How do you hold on to a protein surface where greasy side chains sit among polar and charged ones? Covering the greasy parts pays, but any polar group buried along the way gives up its water and needs a new partner. That is the problem posed by our target, a winged helix-turn-helix domain-containing protein from Halobacteria, and we approach it with a 64-residue minibinder. Every structure and binding effect described here is a computational prediction, not a measurement.

The target sequence: MASKQENEAGTNEEINWNVISYVISSHYRLAVLERLSEGPATPTRIASDTEQHVAHISRALQRLRERDQVDLLVPEDRTKGRVYGLTDEGERSWKIIDEEELL

The starting binder: SPPPYSREEREENFRRYLAAIRQAKRQGPSARERRIIYAFIKSLHRRGGLSDEQFRELERRLRQ

Computed backbone of the complex, before any changes:
């Protein structure tokens, strides 16, 4: 079959409402995604910038990483300077959340 | 759009967002966070993920 219009559903990624809900339903997960949208950061820096306890931030990072929203940008065995950033999926999720009309 | 929600799924959605609103209020939600939560629960309600009563209760709590 010949190529089709770029409007085909198969060429656009569907919104993963479960992931969006998962982020929005936690104050901490939302705060982490928002902060990392401004650039990579360590858990300590995220905690400071969001005025949250680092334990909450670390847990949120772990949960978001399990859902492919964030990732560790340095080797896993690093004990200091564990810098996290948004994945491509995390960037996509944040765009939907930040552009509220897409909800 | 997602598939239709069962009664059990609507109950789970309600509990999840009730807890989310309570958590956000303890931390003092920004105007932005409040708008984001509202936009989502409104969308979820429109898609059948909350009953009318569940949506009205969440809306009331978010507004307080």
């Amino acid at each position: 079959m010949a190529s089709k219009q770029e409007n085909e559903a198969g060429t656009n990624e569907e919104i993963n409402w479960n992931v969006i809900s998962y982020v929005i339903s936690s104050h901490y997960r939302l705060a982490v995604l928002e902060r990392l949208s401004e650039g990579p950061a360590t858990p300590t820096r995220i905690a400071s910038d969001t005025e949250q306890h680092v334990a909450h931030i670390s847990r949120a990072l772990q949960r978001l990483r399990e859902r492919d929203q964030v990732d560790l940008l340095v080797p896993e065995d690093r004990t200091k300077g564990r810098v996290y950033g948004l994945t491509d999926e995390g960037e996509r999720s944040w765009k939907i959340i930040d552009e509220e009309e897409l909800l | 759009s997602p598939p239709p929600y069962s009664r059990e799924e609507r109950e789970e959605n309600f509990r999840r967002y009730l807890a989310a609103i309570r958590q956000a209020k303890r931390q003092g939600p920004s105007a932005r966070e409040r708008r984001i939560i509202y936009a989502f629960i409104k969308s979820l309600h429109r898609r059948g993920g909350l009953s009318d009563e569940q949506f009205r209760e969440l809306e009331r709590r978010l507004r307080q």

In the starting model, the binder's second helix lays I36 and I37 against target I24, and F40 against target W17, I20 and I24. Binder R32 forms a salt bridge with target E34, and binder E33 hydrogen-bonds to target H27. From the first helix, Y17 rests on target S21 and Q27 on target H27. Each variant below is made from, and compared with, the parent sequence, meaning the best design so far.

What do R35Q and R47F together do to the interaction with the target? They are predicted to loosen it greatly. In the parent, binder R35 has no steady partner and R47 only grazes target W17. The variant has no reliable bound arrangement, so there are no new contacts to inspect. Losing positive charge may matter against this acidic target, but the two mutations cannot be judged separately. The parent stays.

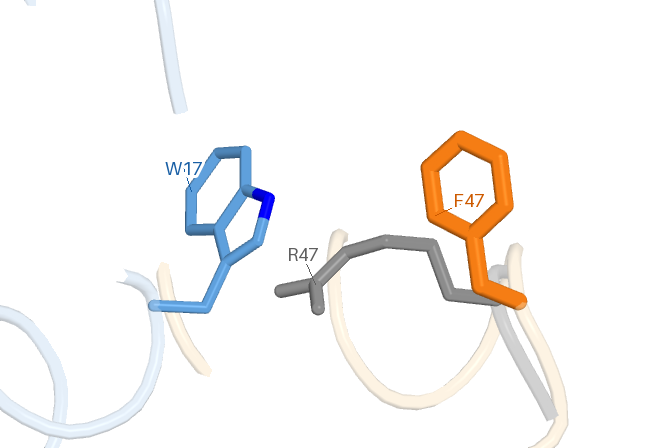
R47F near target W17, overlaid on the parent's pose, with the old side chain in gray, the new one in orange and the target in blue. These views use one predicted model apiece and draw its polar contacts as dashes; the text counts only contacts that most of the models share.

Is the Y5F variant likely to gain or lose affinity? It is predicted to gain. Binder Y5, in the N-terminal loop, has no lasting contact with the target, whereas F5 packs against target W17. The binder also shifts: its L44 and Y17 now lean on that same tryptophan, and Y17 hydrogen-bonds to the tryptophan's backbone. Without its hydroxyl, the ring at position 5 is probably easier to bury, though the benefit may come from the whole rearrangement. Y5F becomes part of the parent sequence.

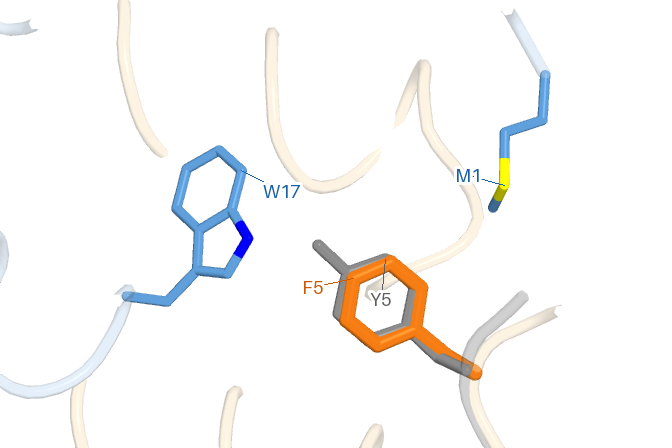
Y5F with target M1 and W17, the old binder overlaid on the new pose.

Are Q23D and I36L likely to make the binder stickier? No, the pair is predicted to make it much less sticky. Binder Q23 rests on target S25 and hydrogen-bonds to it, while the shorter, charged D23 finds no steady partner. On the second helix, I36 lies against target I24 and E101, but L36 meets L30 and I97 instead. Binder R16 also loses its hydrogen bond to target N18, and binder Y17 lets go of target W17. Either mutation could be responsible, and neither is kept.

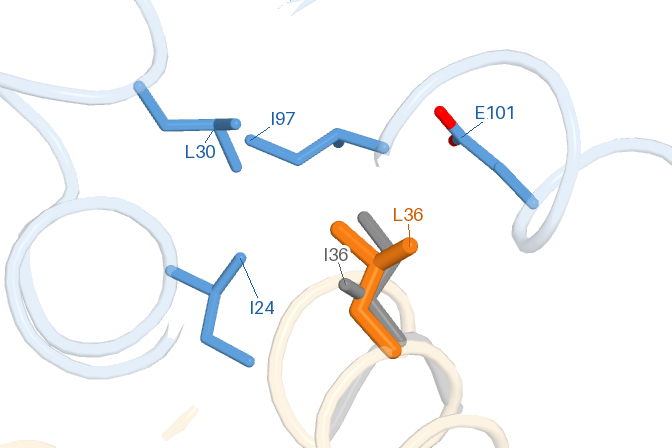
I36L among target I24, L30, I97 and E101.

How does S43R affect the interaction? It loosens it sharply in the prediction. Binder S43, on the second helix, just brushes target W17 and E100. An arginine might seem a natural partner for that glutamate, yet the variant has no dependable docked position. One reading is that a long, charged side chain crowds a spot where serine fits easily.

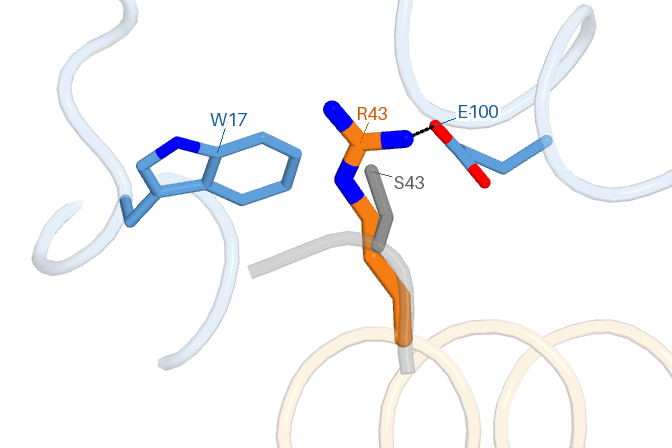
S43R with target W17 and E100.

Should we expect I37S to gain or lose affinity? The computed outcome is a large loss. Binder I37 packs against target I24, one branched hydrocarbon on another, and with serine there the model no longer places the binder convincingly. A small polar residue probably leaves that greasy patch poorly covered.

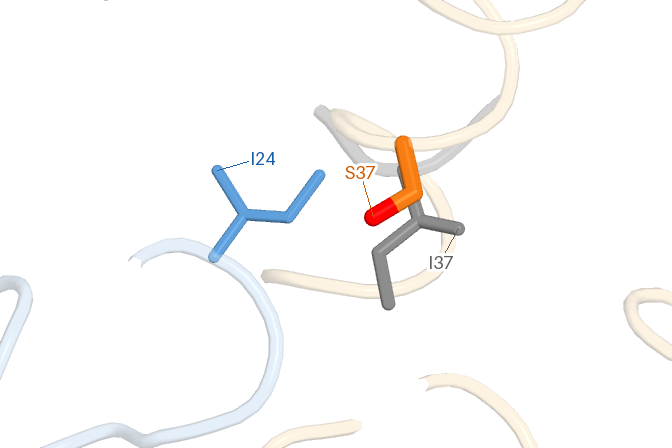
I37S beside target I24, overlaid on the parent's pose.

Does P4N make for a stickier binder? No, predicted binding is about unchanged. Position 4 lies in the binder's N-terminal loop, and neither proline nor asparagine keeps up any contact with the target. The extra backbone freedom seems to make little difference, and the parent keeps its proline.

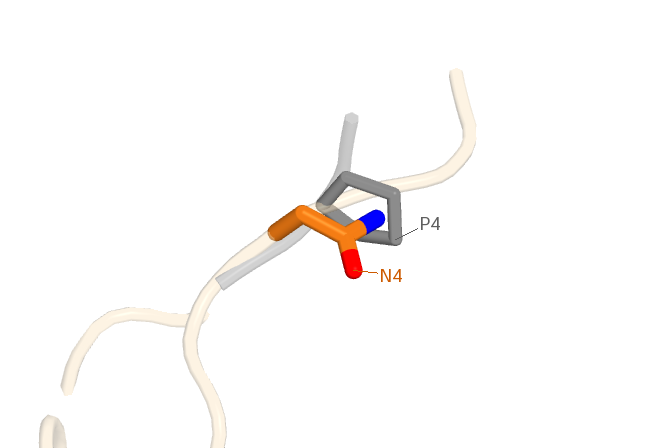
P4N, with no target residue close enough to be drawn.

What happens to the interaction when P4N is combined with E9Q? Nothing notable: it is predicted to hold. Binder E9 is on the first helix and, like position 4, has no steady target contact before or after mutation. Removing this negative charge brings no evident benefit in the pair, so the parent sequence carries on without either change.

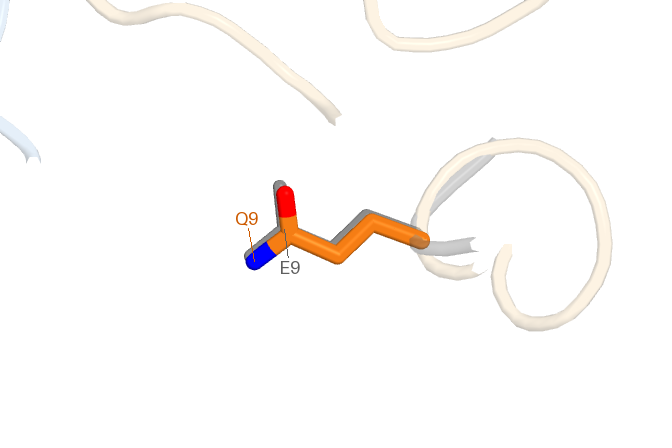
E9Q, with no target residue near enough to appear.

Is a variant with R35W and R46K likely to gain or lose affinity? It is expected to lose a great deal. In the current parent, binder R35 forms a salt bridge with target E101, and R46 lightly touches target E100. The variant yields no trustworthy complex. Lysine keeps the positive charge while tryptophan cannot form a salt bridge, which makes R35W the more obvious suspect, but neither mutation is tested alone.

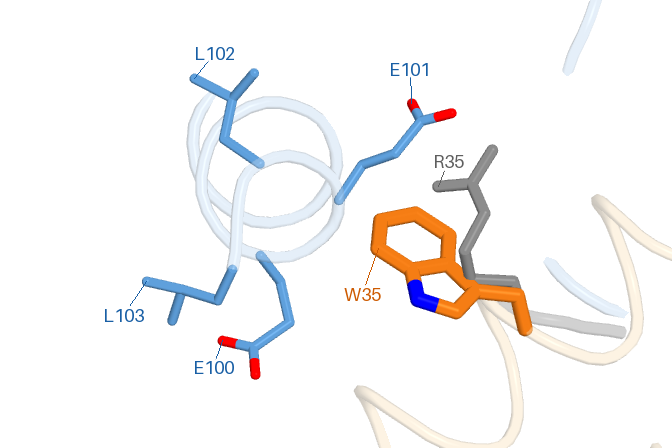
R35W near target E100, E101, L102 and L103, overlaid on the parent's pose.

Is L44F likely to make the binder stickier? No, it is predicted to be far less sticky. Binder L44 sits on the second helix against target W17. Pairing one aromatic ring with another sounds attractive, but with F44 no clear binding pose emerges. The larger, stiffer side chain may not fit the space that leucine fills.

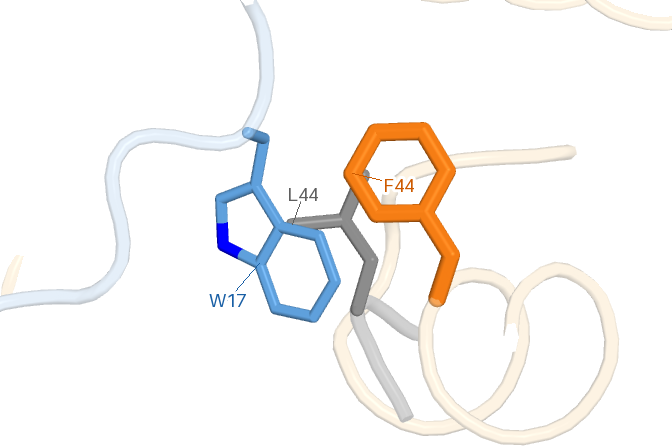
L44F next to target W17.

What does L44I do to the interaction? The prediction is a much looser one. Binder I44 still packs against target W17, as leucine does, so the contacts alone don't explain the drop. Isoleucine is the same size but branches closer to the backbone. Taken with L44F, this suggests that the position needs leucine's particular shape as well as its greasiness.

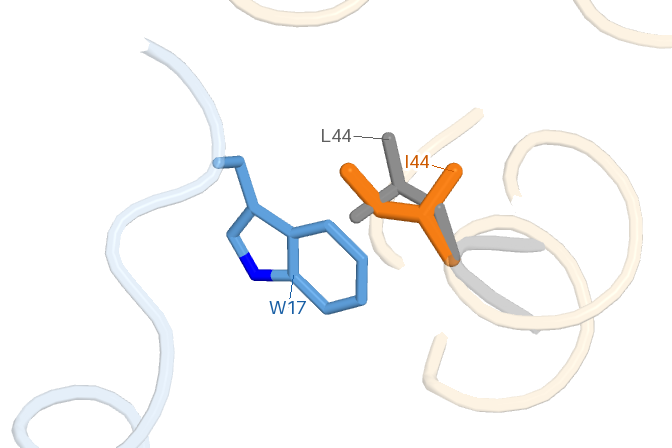
L44I next to target W17.

Will R16Q gain affinity or lose it? It is predicted to lose heavily. Binder R16, on the first helix, lies against target N18 and hydrogen-bonds to it, whereas Q16 ends up on target S25 as the binder shifts. Binder Y17 leaves target W17 and hydrogen-bonds to S21, binder A20 moves from target S21 to S25, and binder Q27 settles against target H27. These new contacts apparently don't repay the old ones. Arginine's reach to N18 may help keep the helix in register.

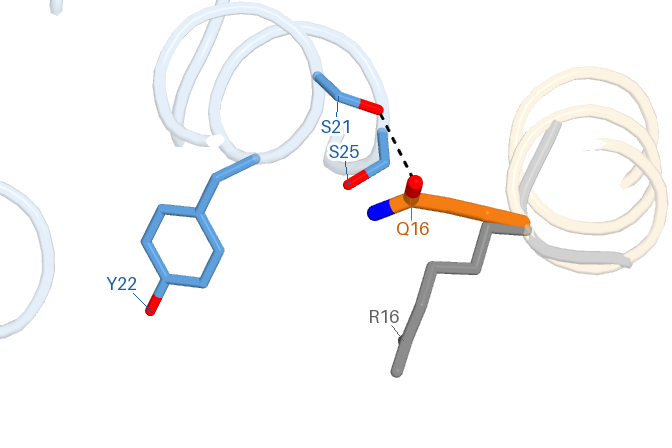
R16Q with target S21, Y22 and S25, the old binder overlaid on the new pose.

Would R16S make the binder any stickier? No, much less so, according to the model. Serine is far shorter than the arginine that reaches target N18, and this variant has no well-defined place on the target. Both replacements at binder position 16 are polar, but shorter and uncharged, so length, charge or both seem to matter.

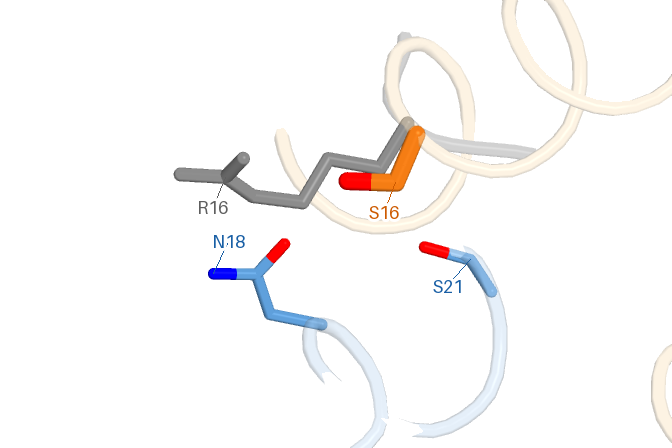
R16S near target N18 and S21, overlaid on the parent's pose.

What is the effect of R47M on the interaction? It is predicted to loosen it substantially. In this parent, binder R47 packs against target W17. Methionine offers a similarly long, flexible chain, yet the variant cannot be docked with confidence. Arginine's flat, charged tip can interact favorably with an aromatic ring, and that may be what is missing. The earlier variant containing R47F fits this idea, although it carries a second mutation.

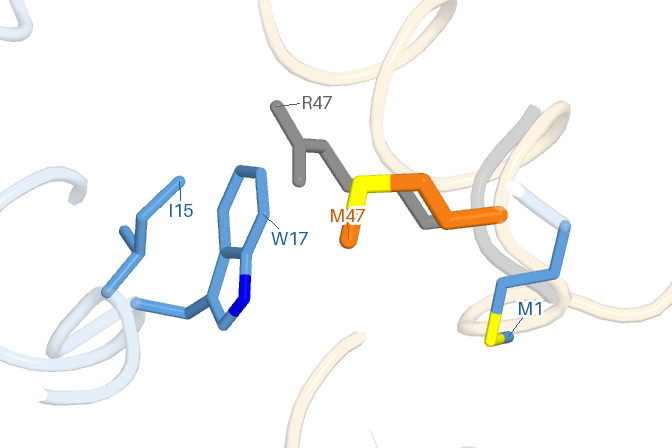
R47M with target M1, I15 and W17, overlaid on the parent's pose.

Are I36V and A39L together likely to raise or lower affinity? They are expected to lower it a lot. Binder I36 contacts target I24 and E101, and A39 barely reaches target E100. With both mutations, the bound arrangement becomes uncertain. Valine could leave a gap, or leucine could crowd the glutamate, and this variant cannot tell us which, if either, is at work.

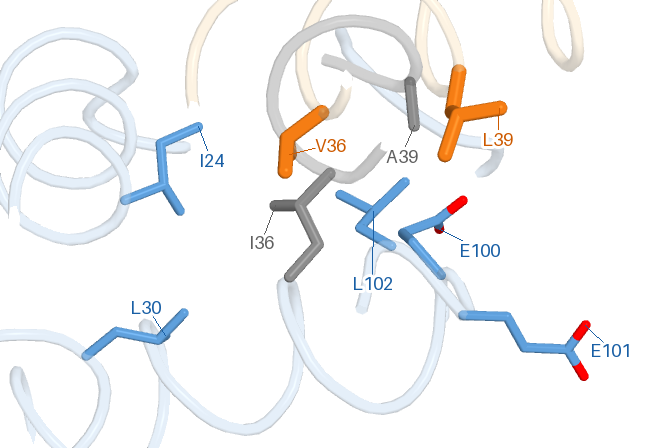
I36V and A39L with target I24, L30, E100, E101 and L102.

Is I37T likely to make the binder stickier? No, predicted stickiness falls steeply. Threonine is branched like isoleucine, but binder T37 only skims target I24, where I37 packs properly. The binder shifts, with its R16 leaving target N18 for S25. Binder Y17 trades its hydrogen bond to the backbone of target W17 for one to S21, and also touches S25. As with serine, a smaller and more polar residue seems unable to hold this part of the interface.

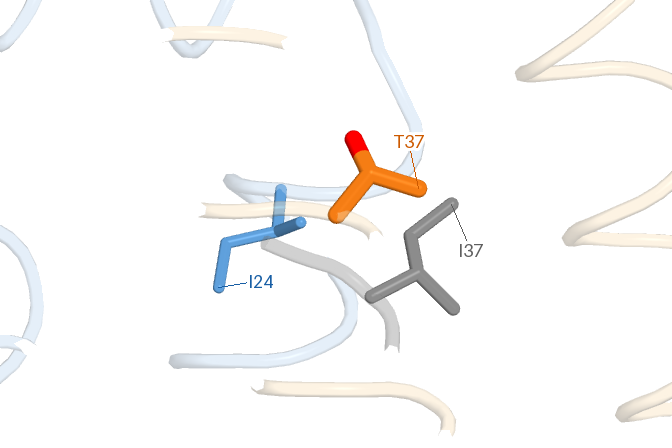
I37T beside target I24.

What do Q27E and E33M do to the interaction? Together they loosen it markedly in the model. Binder Q27 hovers at the edge of target S25, S26, H27 and Y28, while binder E33 packs against target H27 and hydrogen-bonds to it. No credible pose is found for the variant. Methionine cannot replace that hydrogen bond, and E27 puts a charge close to the target's surface, but their separate effects are unknown.

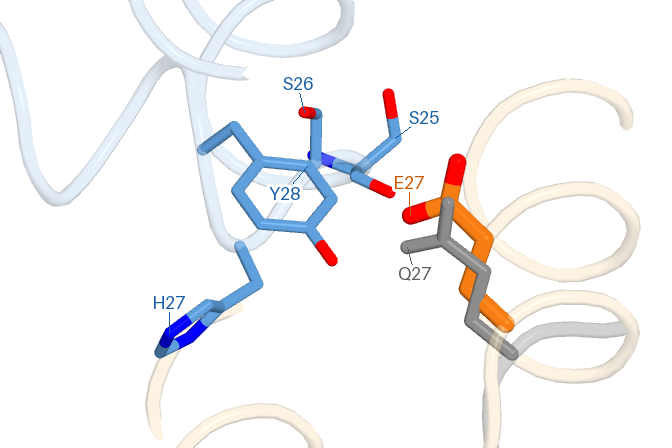
Q27E near target S25, S26, H27 and Y28, overlaid on the parent's pose.

Is the Q23L variant likely to gain or lose affinity? A large loss is predicted. Binder Q23 both touches and hydrogen-bonds to target S25. Leucine has similar bulk but no polar group to offer the serine, and the variant fails to settle into a definite pose. Along with the lost contact in the variant containing Q23D, this suggests that a neutral amide with glutamine's reach suits the spot.

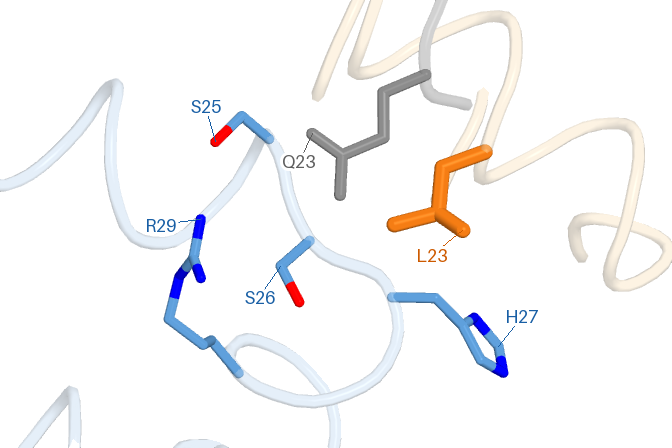
Q23L with target S25, S26, H27 and R29.

Are E8A and Y17F likely to make the binder stickier? Yes, the pair is predicted to be stickier. Binder position 8, on the first helix, has no steady target contact as either glutamate or alanine. Binder F17 keeps the tyrosine's packing against target W17 and S21, but gives up the hydrogen bond to the W17 backbone. That hydroxyl may have cost more to bury than it earned. Alternatively, alanine may steady the helix or reduce repulsion from the acidic target. Neither mutation can take the credit alone, and both are carried forward.

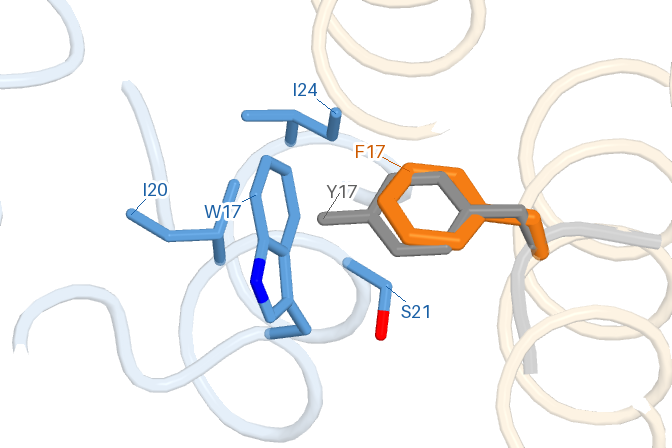
Y17F among target W17, I20, S21 and I24.

That variant is the best of the run. It differs from the start by Y5F, E8A and Y17F, and is predicted to bind far better, with a confidently modelled interface.

The final binder: SPPPFSRAEREENFRRFLAAIRQAKRQGPSARERRIIYAFIKSLHRRGGLSDEQFRELERRLRQ

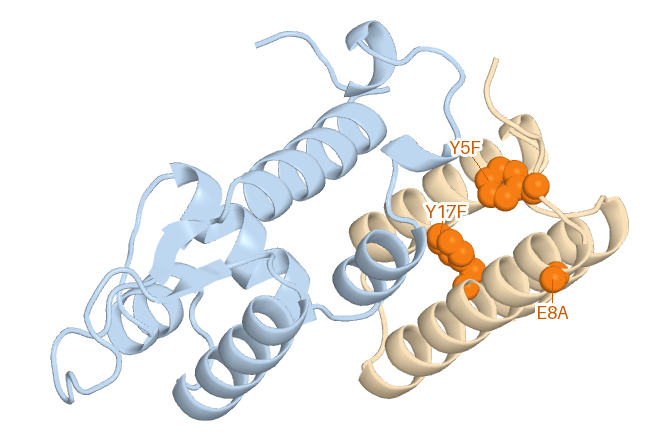
The whole final complex, with the target in pale blue, the binder in pale orange and the side chains that differ from the start as orange spheres.

So what does this target want from a binder? The predictions favor well-fitted hydrophobic cover for target W17 and I24. Binder F40 spans both and also reaches target I20, I96, I97 and E100, though it is never mutated here. Around target W17, the favored design has phenylalanine at binder position 17, leucine at 44 and arginine at 47. Against target I24 it has isoleucines at 36 and 37, with the clearer evidence for 37. Phenylalanine is also preferred to tyrosine at binder position 5, although in the final model it rests on target N12 rather than W17.

Around that core, the predictions favor long polar side chains: binder R16 at target N18, Q23 at target S25, E33 and Q27 at target H27, and R32 bridging to target E34 and E101. Only the first two are tested by single mutations. They argue against small polar residues at binder position 37, a bulky charged one at 43, a differently shaped hydrophobe at 44, a greasy one at 23, and giving up the arginine at 16 or 47. Positions 4 and 9, which make no steady contact, appear to tolerate change but gain nothing from the mutations tried.